Target, DNA-directed RNA polymerase subunit epsilon from Staphylococcaceae: MAIFKVFFQEVNNKRIIRETTRTRYFEANSESEVRVALKGEDYNIEFVQELSPEHLQYEEANNPDYKVENV

Starting nanobody, numbered sequentially: QVQLQESGGGLVQAGGSLRLSCVASGRTISDLNMVWFRQAPGKERKFVAAITSRNTYYAESVKGRFTISRDNAKNTVHLQMNSLKPEDTAVYYCHSDDYRRYENYWGKGTQVTVSS

All structures and binding outcomes here are computer predictions, not measurements.

## Round 1

Q: What does Tyr57Val/Tyr58Ser/Asn104Asp do? The binder's Tyr57 lies against target Gln57 and Tyr58 and hydrogen-bonds to Asn62. Its own Tyr58 grazes target Glu54, and its Asn104 meets target Phe7 and Thr21.

A: The variant underperforms the starting design in silico. Val57 contacts target Glu54 instead, Ser58 remains peripheral, and Asp104 only brushes its partners. Losing the ring and hydroxyl at 57 may contribute, as may placing a charge beside a phenyl ring.

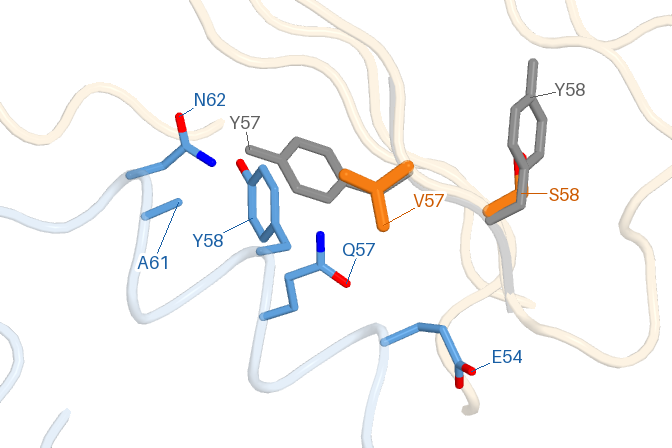
Tyr57Val/Tyr58Ser near target Glu54, Gln57, Tyr58 and Asn62, with old side chains gray, new ones orange and target residues blue. In every panel, a dashed line is a polar contact in that particular model; the discussion ignores those that don't recur across predictions.

## Round 2

Q: How does Val35Phe/Tyr58Asn/Tyr102Thr fare? Val35 touches target Tyr58, binder Tyr58 skims target Glu54, and Tyr102 rests against target Arg22.

A: It brings a large predicted loss. The binder cannot be placed reliably, so contacts offer no explanation.

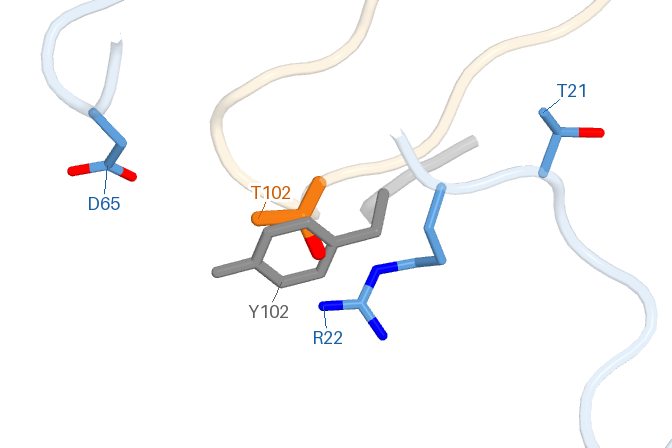
Tyr102Thr near target Thr21, Arg22 and Asp65.

## Round 3

Q: What comes of Asn33Pro/Thr52Ile, at two CDR residues that flank target Tyr58?

A: This pair underperforms badly in silico, with no trustworthy binding arrangement. Proline could distort the CDR1 backbone, and isoleucine lacks threonine's hydroxyl, but either explanation is conjecture.

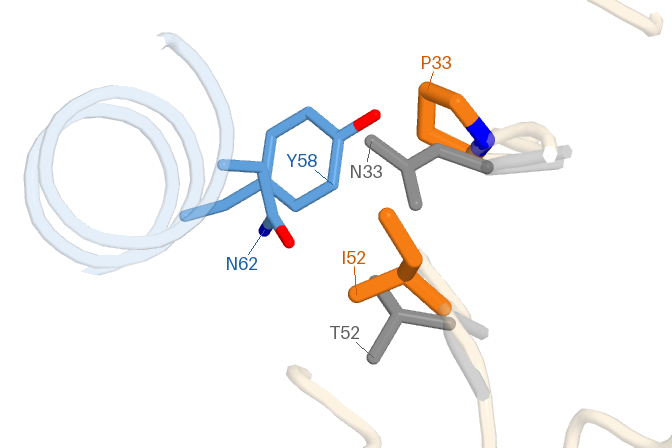
Asn33Pro/Thr52Ile near target Tyr58 and Asn62.

## Round 4

Q: What about Val35Phe/Tyr99Phe/Tyr102Arg? Val35 meets target Tyr58, Tyr99 hydrogen-bonds to target Glu59 and lies along Asn62 and Asn63, and Tyr102 touches target Arg22.

A: The predicted loss is large. Phe35 and Phe99 both contact target Tyr58, while the binder's Phe47 loses it, suggesting crowding. Arg102 hardly reaches target Arg22, whose charge may repel it.

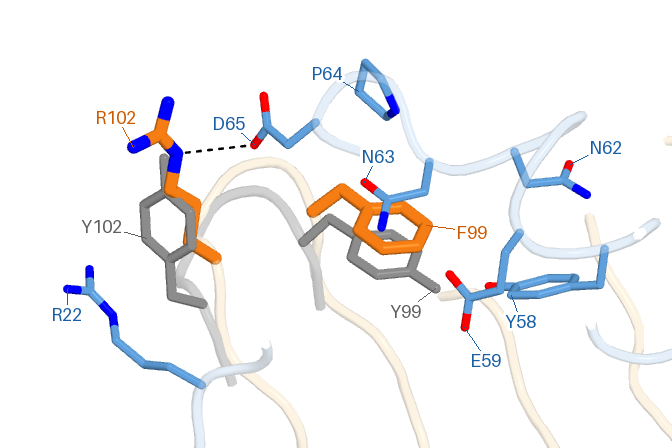
Tyr99Phe/Tyr102Arg near target Arg22, Tyr58, Glu59 and Asn62.

## Round 5

Q: What follows from Thr52Ser/Asp97Glu/Asn104His? Thr52 touches target Tyr58, Asp97 forms a salt bridge with target Lys5 near the like-charged Glu59, and Asn104 meets target Phe7 and Thr21.

A: Predicted binding is essentially unchanged, and the starting design stays. Glu97 keeps the bridge and hydrogen-bonds to target Tyr58, Ser52 loses that tyrosine, and His104 retains its partners. The effects may cancel.

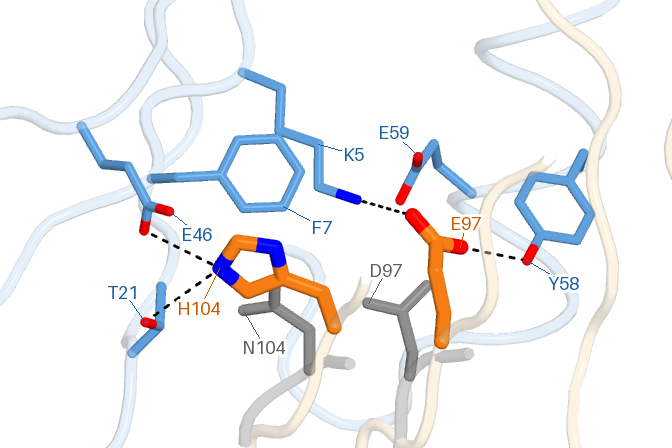
Asp97Glu/Asn104His near target Lys5, Phe7, Thr21 and Tyr58.

## Round 6

Q: How does Tyr58Arg/Ala59Val/Asn104Ile fare? The binder's Tyr58 and Ala59 graze target Glu54, while Asn104 sits against target Phe7 and Thr21.

A: It outperforms the start in silico and becomes the working design. Ile104 keeps the same partners, Arg58 and Val59 stay peripheral, and Tyr102 leaves target Arg22. A hydrophobic side chain plausibly suits Phe7 better than an amide, and arginine may complement the acidic Glu54, though neither effect is isolated.

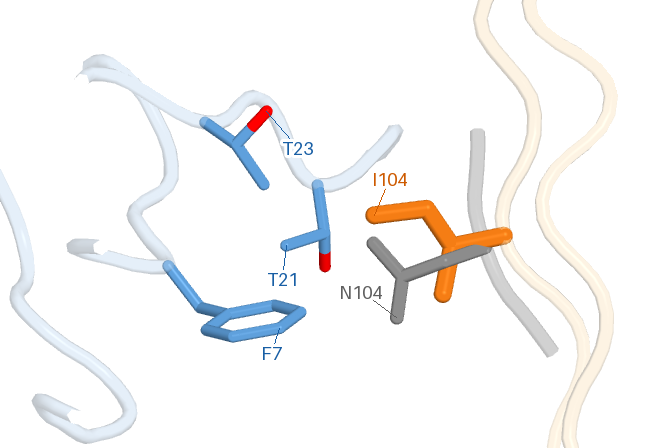
Asn104Ile near target Phe7, Thr21 and Thr23.

## Round 7

Q: What does Arg58Lys/Val59Tyr do? Both CDR2 residues skim target Glu54, and Val59 also brushes target Ser52.

A: A predicted loss results, so the working design stands. Lys58 stays peripheral, Tyr59 settles against target Ser52, and the binder's Trp106 gains target Phe7. These added contacts do not explain the decline.

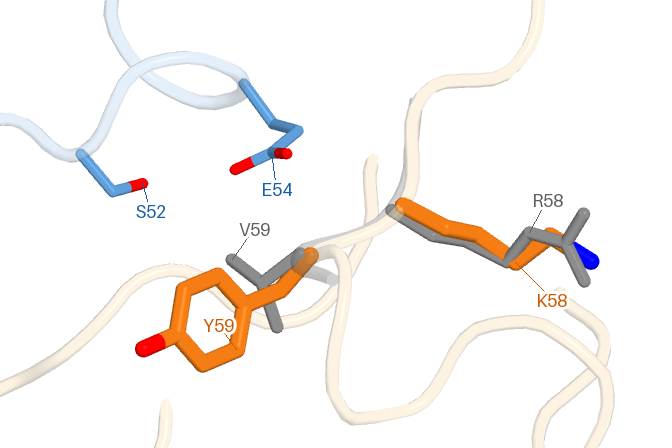
Arg58Lys/Val59Tyr near target Ser52 and Glu54.

## Round 8

Q: What comes of Asp97Glu/Tyr99Phe in CDR3? Asp97 pairs with target Lys5, and Tyr99 hydrogen-bonds to target Glu59 while lying along Asn62, Asn63 and Pro64.

A: The pair yields a predicted gain and joins the working design. Glu97 keeps the salt bridge. Phe99 gives up the hydrogen bond and target Pro64 but reaches target Tyr58, and Tyr102 regains target Arg22. The ring at 99 seems to matter more than its hydroxyl. Both substitutions appeared earlier without a gain, so context probably matters.

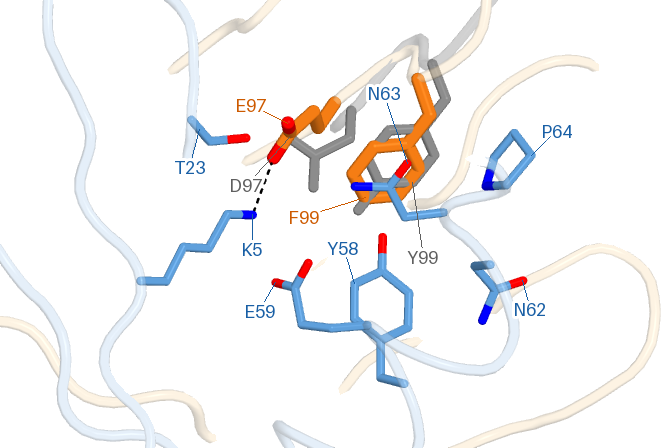
Asp97Glu/Tyr99Phe near target Lys5, Tyr58, Glu59 and Asn62.

## Round 9

Q: What about Asn33Phe/Phe99Ile/Tyr102Gln? Asn33 touches target Tyr58, Phe99 spans target Tyr58, Asn62 and Asn63, and Tyr102 meets target Arg22 and hydrogen-bonds to Asp65.

A: The variant falls far below the working design in silico. Phe33 contacts target Tyr58 and Asn62, while Ile99 loses both and Thr52 loses the tyrosine. Gln102 trades its contacts for a backbone hydrogen bond to target Thr20. The bulky Phe33 may displace its neighbours from the helix.

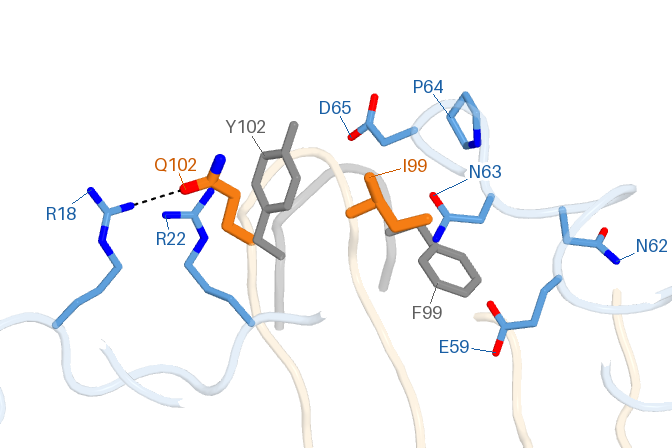
Phe99Ile/Tyr102Gln near target Arg22, Asn62, Asn63 and Asp65.

## Round 10

Q: What follows from Arg58Lys/Glu97Ile/Ile104Leu? Arg58 grazes target Glu54, Glu97 pairs with target Lys5, and Ile104 meets target Phe7 and Thr21.

A: A large predicted loss follows. Lys58 and Leu104 keep their partners, but Ile97 finds no lasting contact, and Phe99 slips off target Tyr58 and Asn62. Leaving Lys5 without a polar partner is a likely cost.

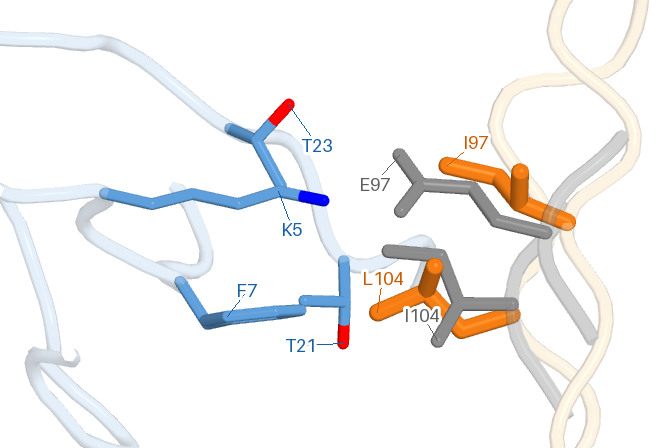
Glu97Ile/Ile104Leu near target Lys5, Phe7, Thr21 and Thr23.

## Round 11

Q: How does Asn55Gly/Glu97Gln/Tyr102Met fare? Asn55 has no persistent target contact, Glu97 bridges to target Lys5 near Glu59, and Tyr102 touches target Arg22 and Asp65.

A: It outperforms in silico and becomes the working design. Gln97 hydrogen-bonds to target Lys5 and Thr23, and Met102 keeps target Arg22. Phe99 leaves target Tyr58, but Thr52 gains a hydrogen bond to target Asn62, and Arg54 one to the backbone of target Ala61. The neutral amide may satisfy Lys5 without repelling Glu59, while Gly55, itself out of contact, may help CDR2 settle.

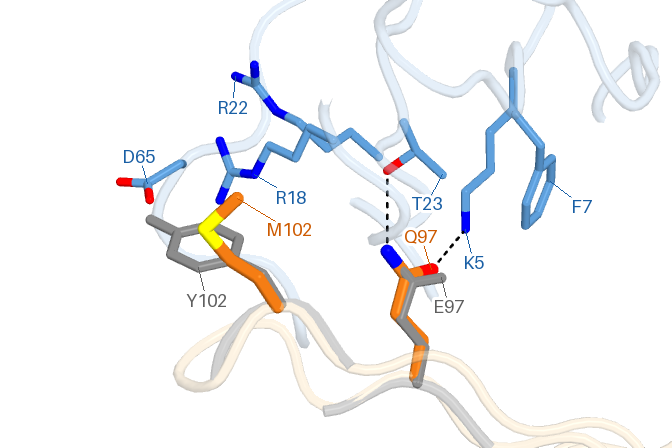
Glu97Gln/Tyr102Met near target Lys5, Arg22, Thr23 and Asp65.

## Round 12

Q: What does Thr52Arg/Arg58Ile do? Thr52 touches target Tyr58 and hydrogen-bonds to Asn62, while Arg58 skims target Glu54.

A: It underperforms by a wide margin in silico. Arg52 only brushes target Asn62, Ile58 stays peripheral, and Arg54 loses target Ala61. Arginine is probably too long for a site that accommodates threonine or serine.

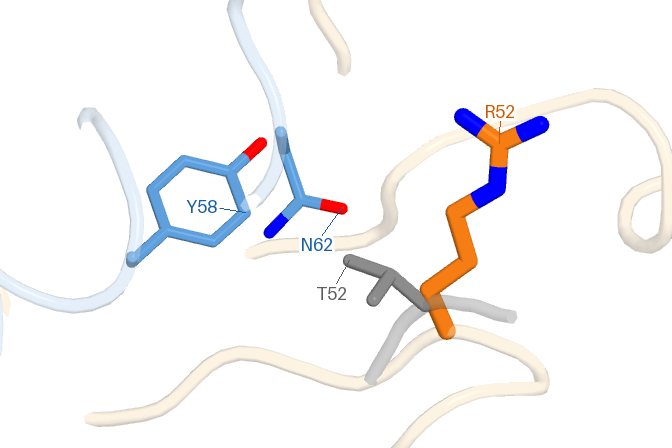
Thr52Arg near target Tyr58 and Asn62.

## Round 13

Q: What comes of Asn33Ala/Tyr57Glu? Both residues contact target Tyr58, and Tyr57 also meets target Gln57 and hydrogen-bonds to Asn62.

A: The result is a large predicted loss. Ala33 retains its contact, but Glu57 merely grazes target Gln57, and Thr52 loses target Asn62. Glutamate likely cannot cover this acidic helix as a tyrosine ring does.

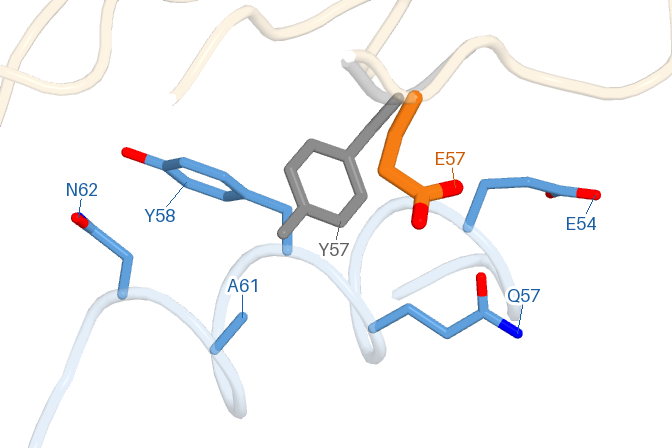
Tyr57Glu near target Glu54, Gln57, Tyr58 and Asn62.

## Round 14

Q: What about Asn33Ser/Val35Ala/Tyr57His? All three residues surround target Tyr58, with Tyr57 also reaching target Gln57 and Asn62.

A: In silico, this set underperforms heavily. Ser33 and His57 still meet target Tyr58, but Ala35 scarcely does, and His57 loses target Gln57 and Asn62. Smaller side chains probably loosen the pocket around the tyrosine.

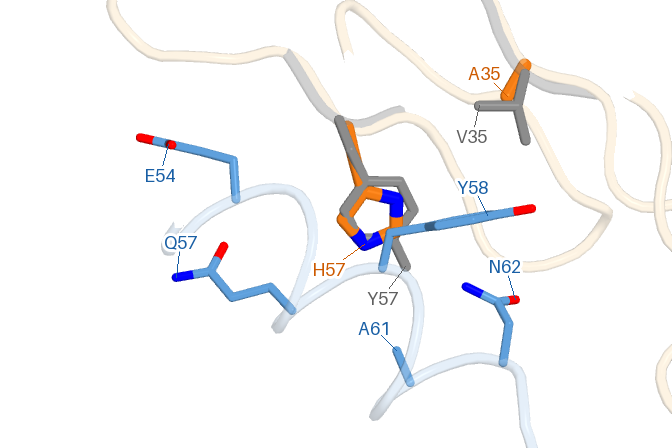
Val35Ala/Tyr57His near target Gln57, Tyr58 and Asn62.

## Round 15

Q: What follows from Ala50Met/Arg54Tyr? Ala50 sits against target Tyr58, and Arg54 hydrogen-bonds to the backbone of target Ala61.

A: The predicted loss is large, and the binder's placement is uncertain. Methionine might overfill the space beside target Tyr58, but no dependable contacts support this.

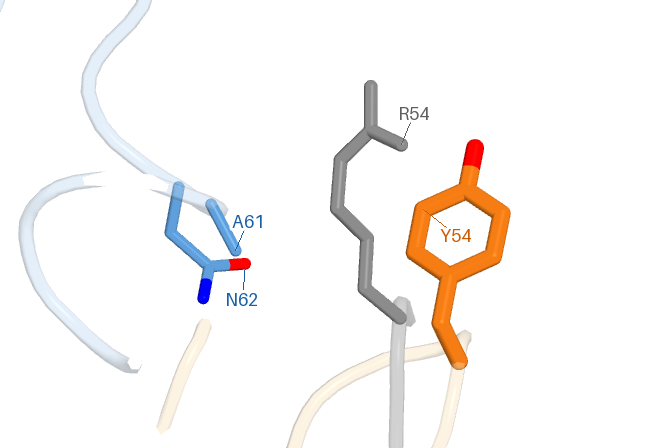
Arg54Tyr, laid onto the earlier design's pose, near target Ala61 and Asn62.

## Round 16

Q: How does Val59Asn/Ile104Tyr fare? Val59 brushes target Ser52 and Glu54, and Ile104 meets target Phe7 and Thr21.

A: It underperforms sharply in silico. Asn59 stays peripheral, while Tyr104 extends to target Thr23. Gln97 swaps target Lys5 and Thr23 for target Tyr58, and Trp106 loses target Phe7. The large ring seems to crowd out both neighbours.

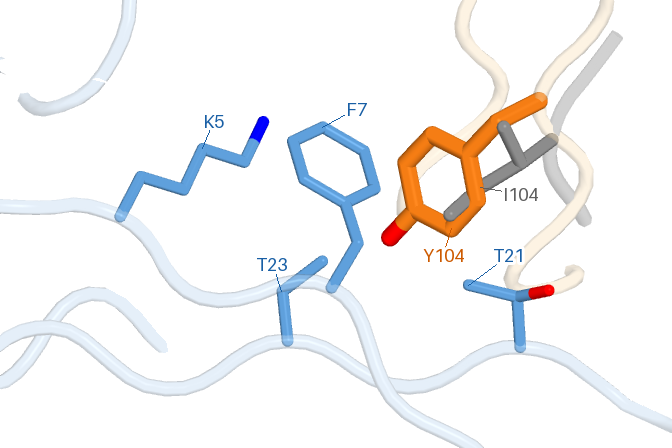
Ile104Tyr near target Lys5, Phe7, Thr21 and Thr23.

## Round 17

Q: What does Asn33Leu/Arg58His/Gln97Glu do? Asn33 touches target Tyr58, Arg58 grazes target Glu54, and Gln97 hydrogen-bonds to target Lys5 and Thr23.

A: The outcome is a large predicted loss. Leu33 adds target Asn62, and His58 stays peripheral. Glu97 restores the salt bridge but loses target Thr23 and brings negative charge back near Glu59. Since glutamate served well earlier, the other substitutions may share the cost.

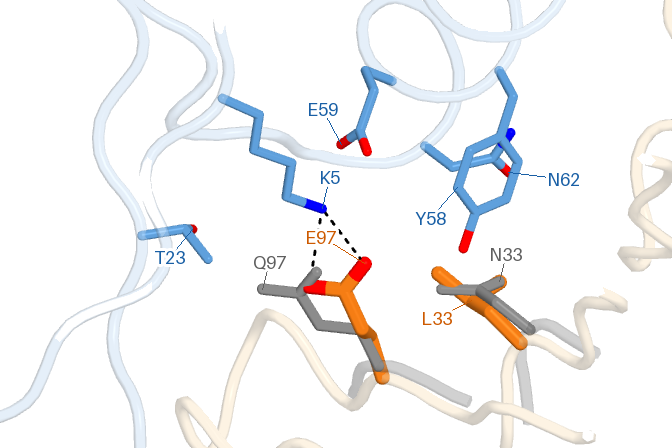
Asn33Leu/Gln97Glu near target Lys5, Thr23, Tyr58, Glu59 and Asn62.

## Round 18

Q: What comes of Asn33Met/Arg54Asn/Phe99Gln? Asn33 meets target Tyr58, Arg54 binds the backbone of target Ala61, and Phe99 lies along target Asn62 and Asn63.

A: The variant underperforms greatly in silico. Asn54 keeps the backbone hydrogen bond and adds one to target Asn62, but Met33 leaves target Tyr58 for Asn62, and Gln99 makes only glancing contacts. The lost packing probably outweighs the new bond.

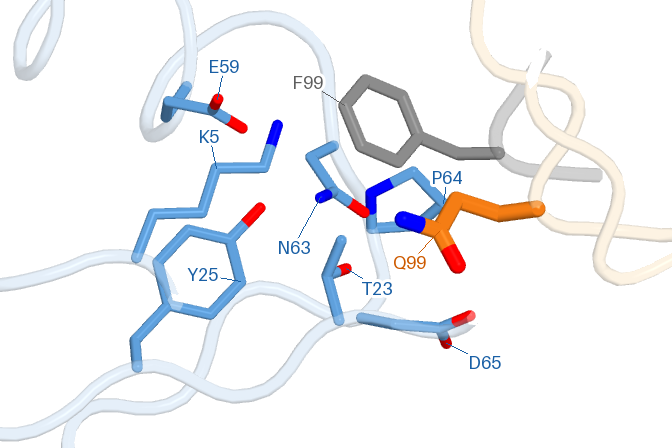
Phe99Gln near target Thr23, Tyr25, Asn63 and Asp65.

## What the target wants

The best design comes from round 11 and far outperforms the start in silico, with a confidently predicted interface. It carries Asn55Gly/Tyr58Arg/Ala59Val/Asp97Gln/Tyr99Phe/Tyr102Met/Asn104Ile.

Final sequence: QVQLQESGGGLVQAGGSLRLSCVASGRTISDLNMVWFRQAPGKERKFVAAITSRGTYRVESVKGRFTISRDNAKNTVHLQMNSLKPEDTAVYYCHSQDFRRMEIYWGKGTQVTVSS

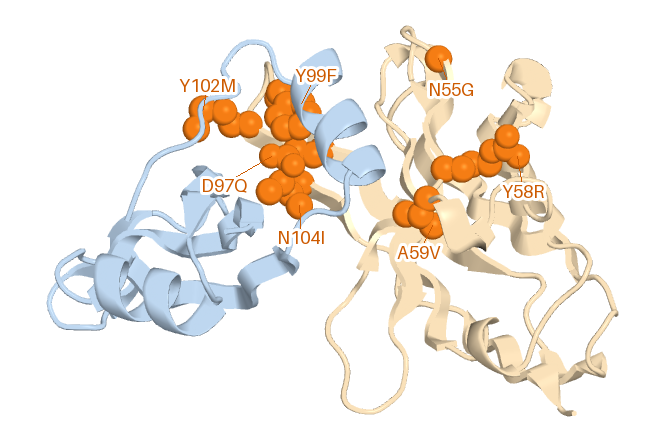
The final complex, with the target pale blue, the binder pale orange and side chains that differ from the start as orange spheres.

Because substitutions came in groups, individual preferences are inferences. The predictions favor enclosing target Tyr58 with the binder's compact Asn33, Val35, Ala50 and Thr52 and its aromatic Phe47 and Tyr57. Along the same helix, Thr52 and Tyr57 hydrogen-bond to target Asn62, Arg54 reaches the backbone of target Ala61, and framework Phe37 covers target His55.

In CDR3, they favor a polar partner for target Lys5 at 97, with glutamine also reaching target Thr23. They also favor an aromatic ring at 99 against target Asn62 and Asn63, methionine at 102 along target Arg22, and a medium-sized hydrophobic residue at 104 beside target Phe7, which framework Trp106 also touches.

They disfavor extra bulk at binder positions 33, 35, 50 and 52, shrinking the pocket's lining, replacing Tyr57, removing the ring at 99, a nonpolar residue at 97, and tyrosine at 104.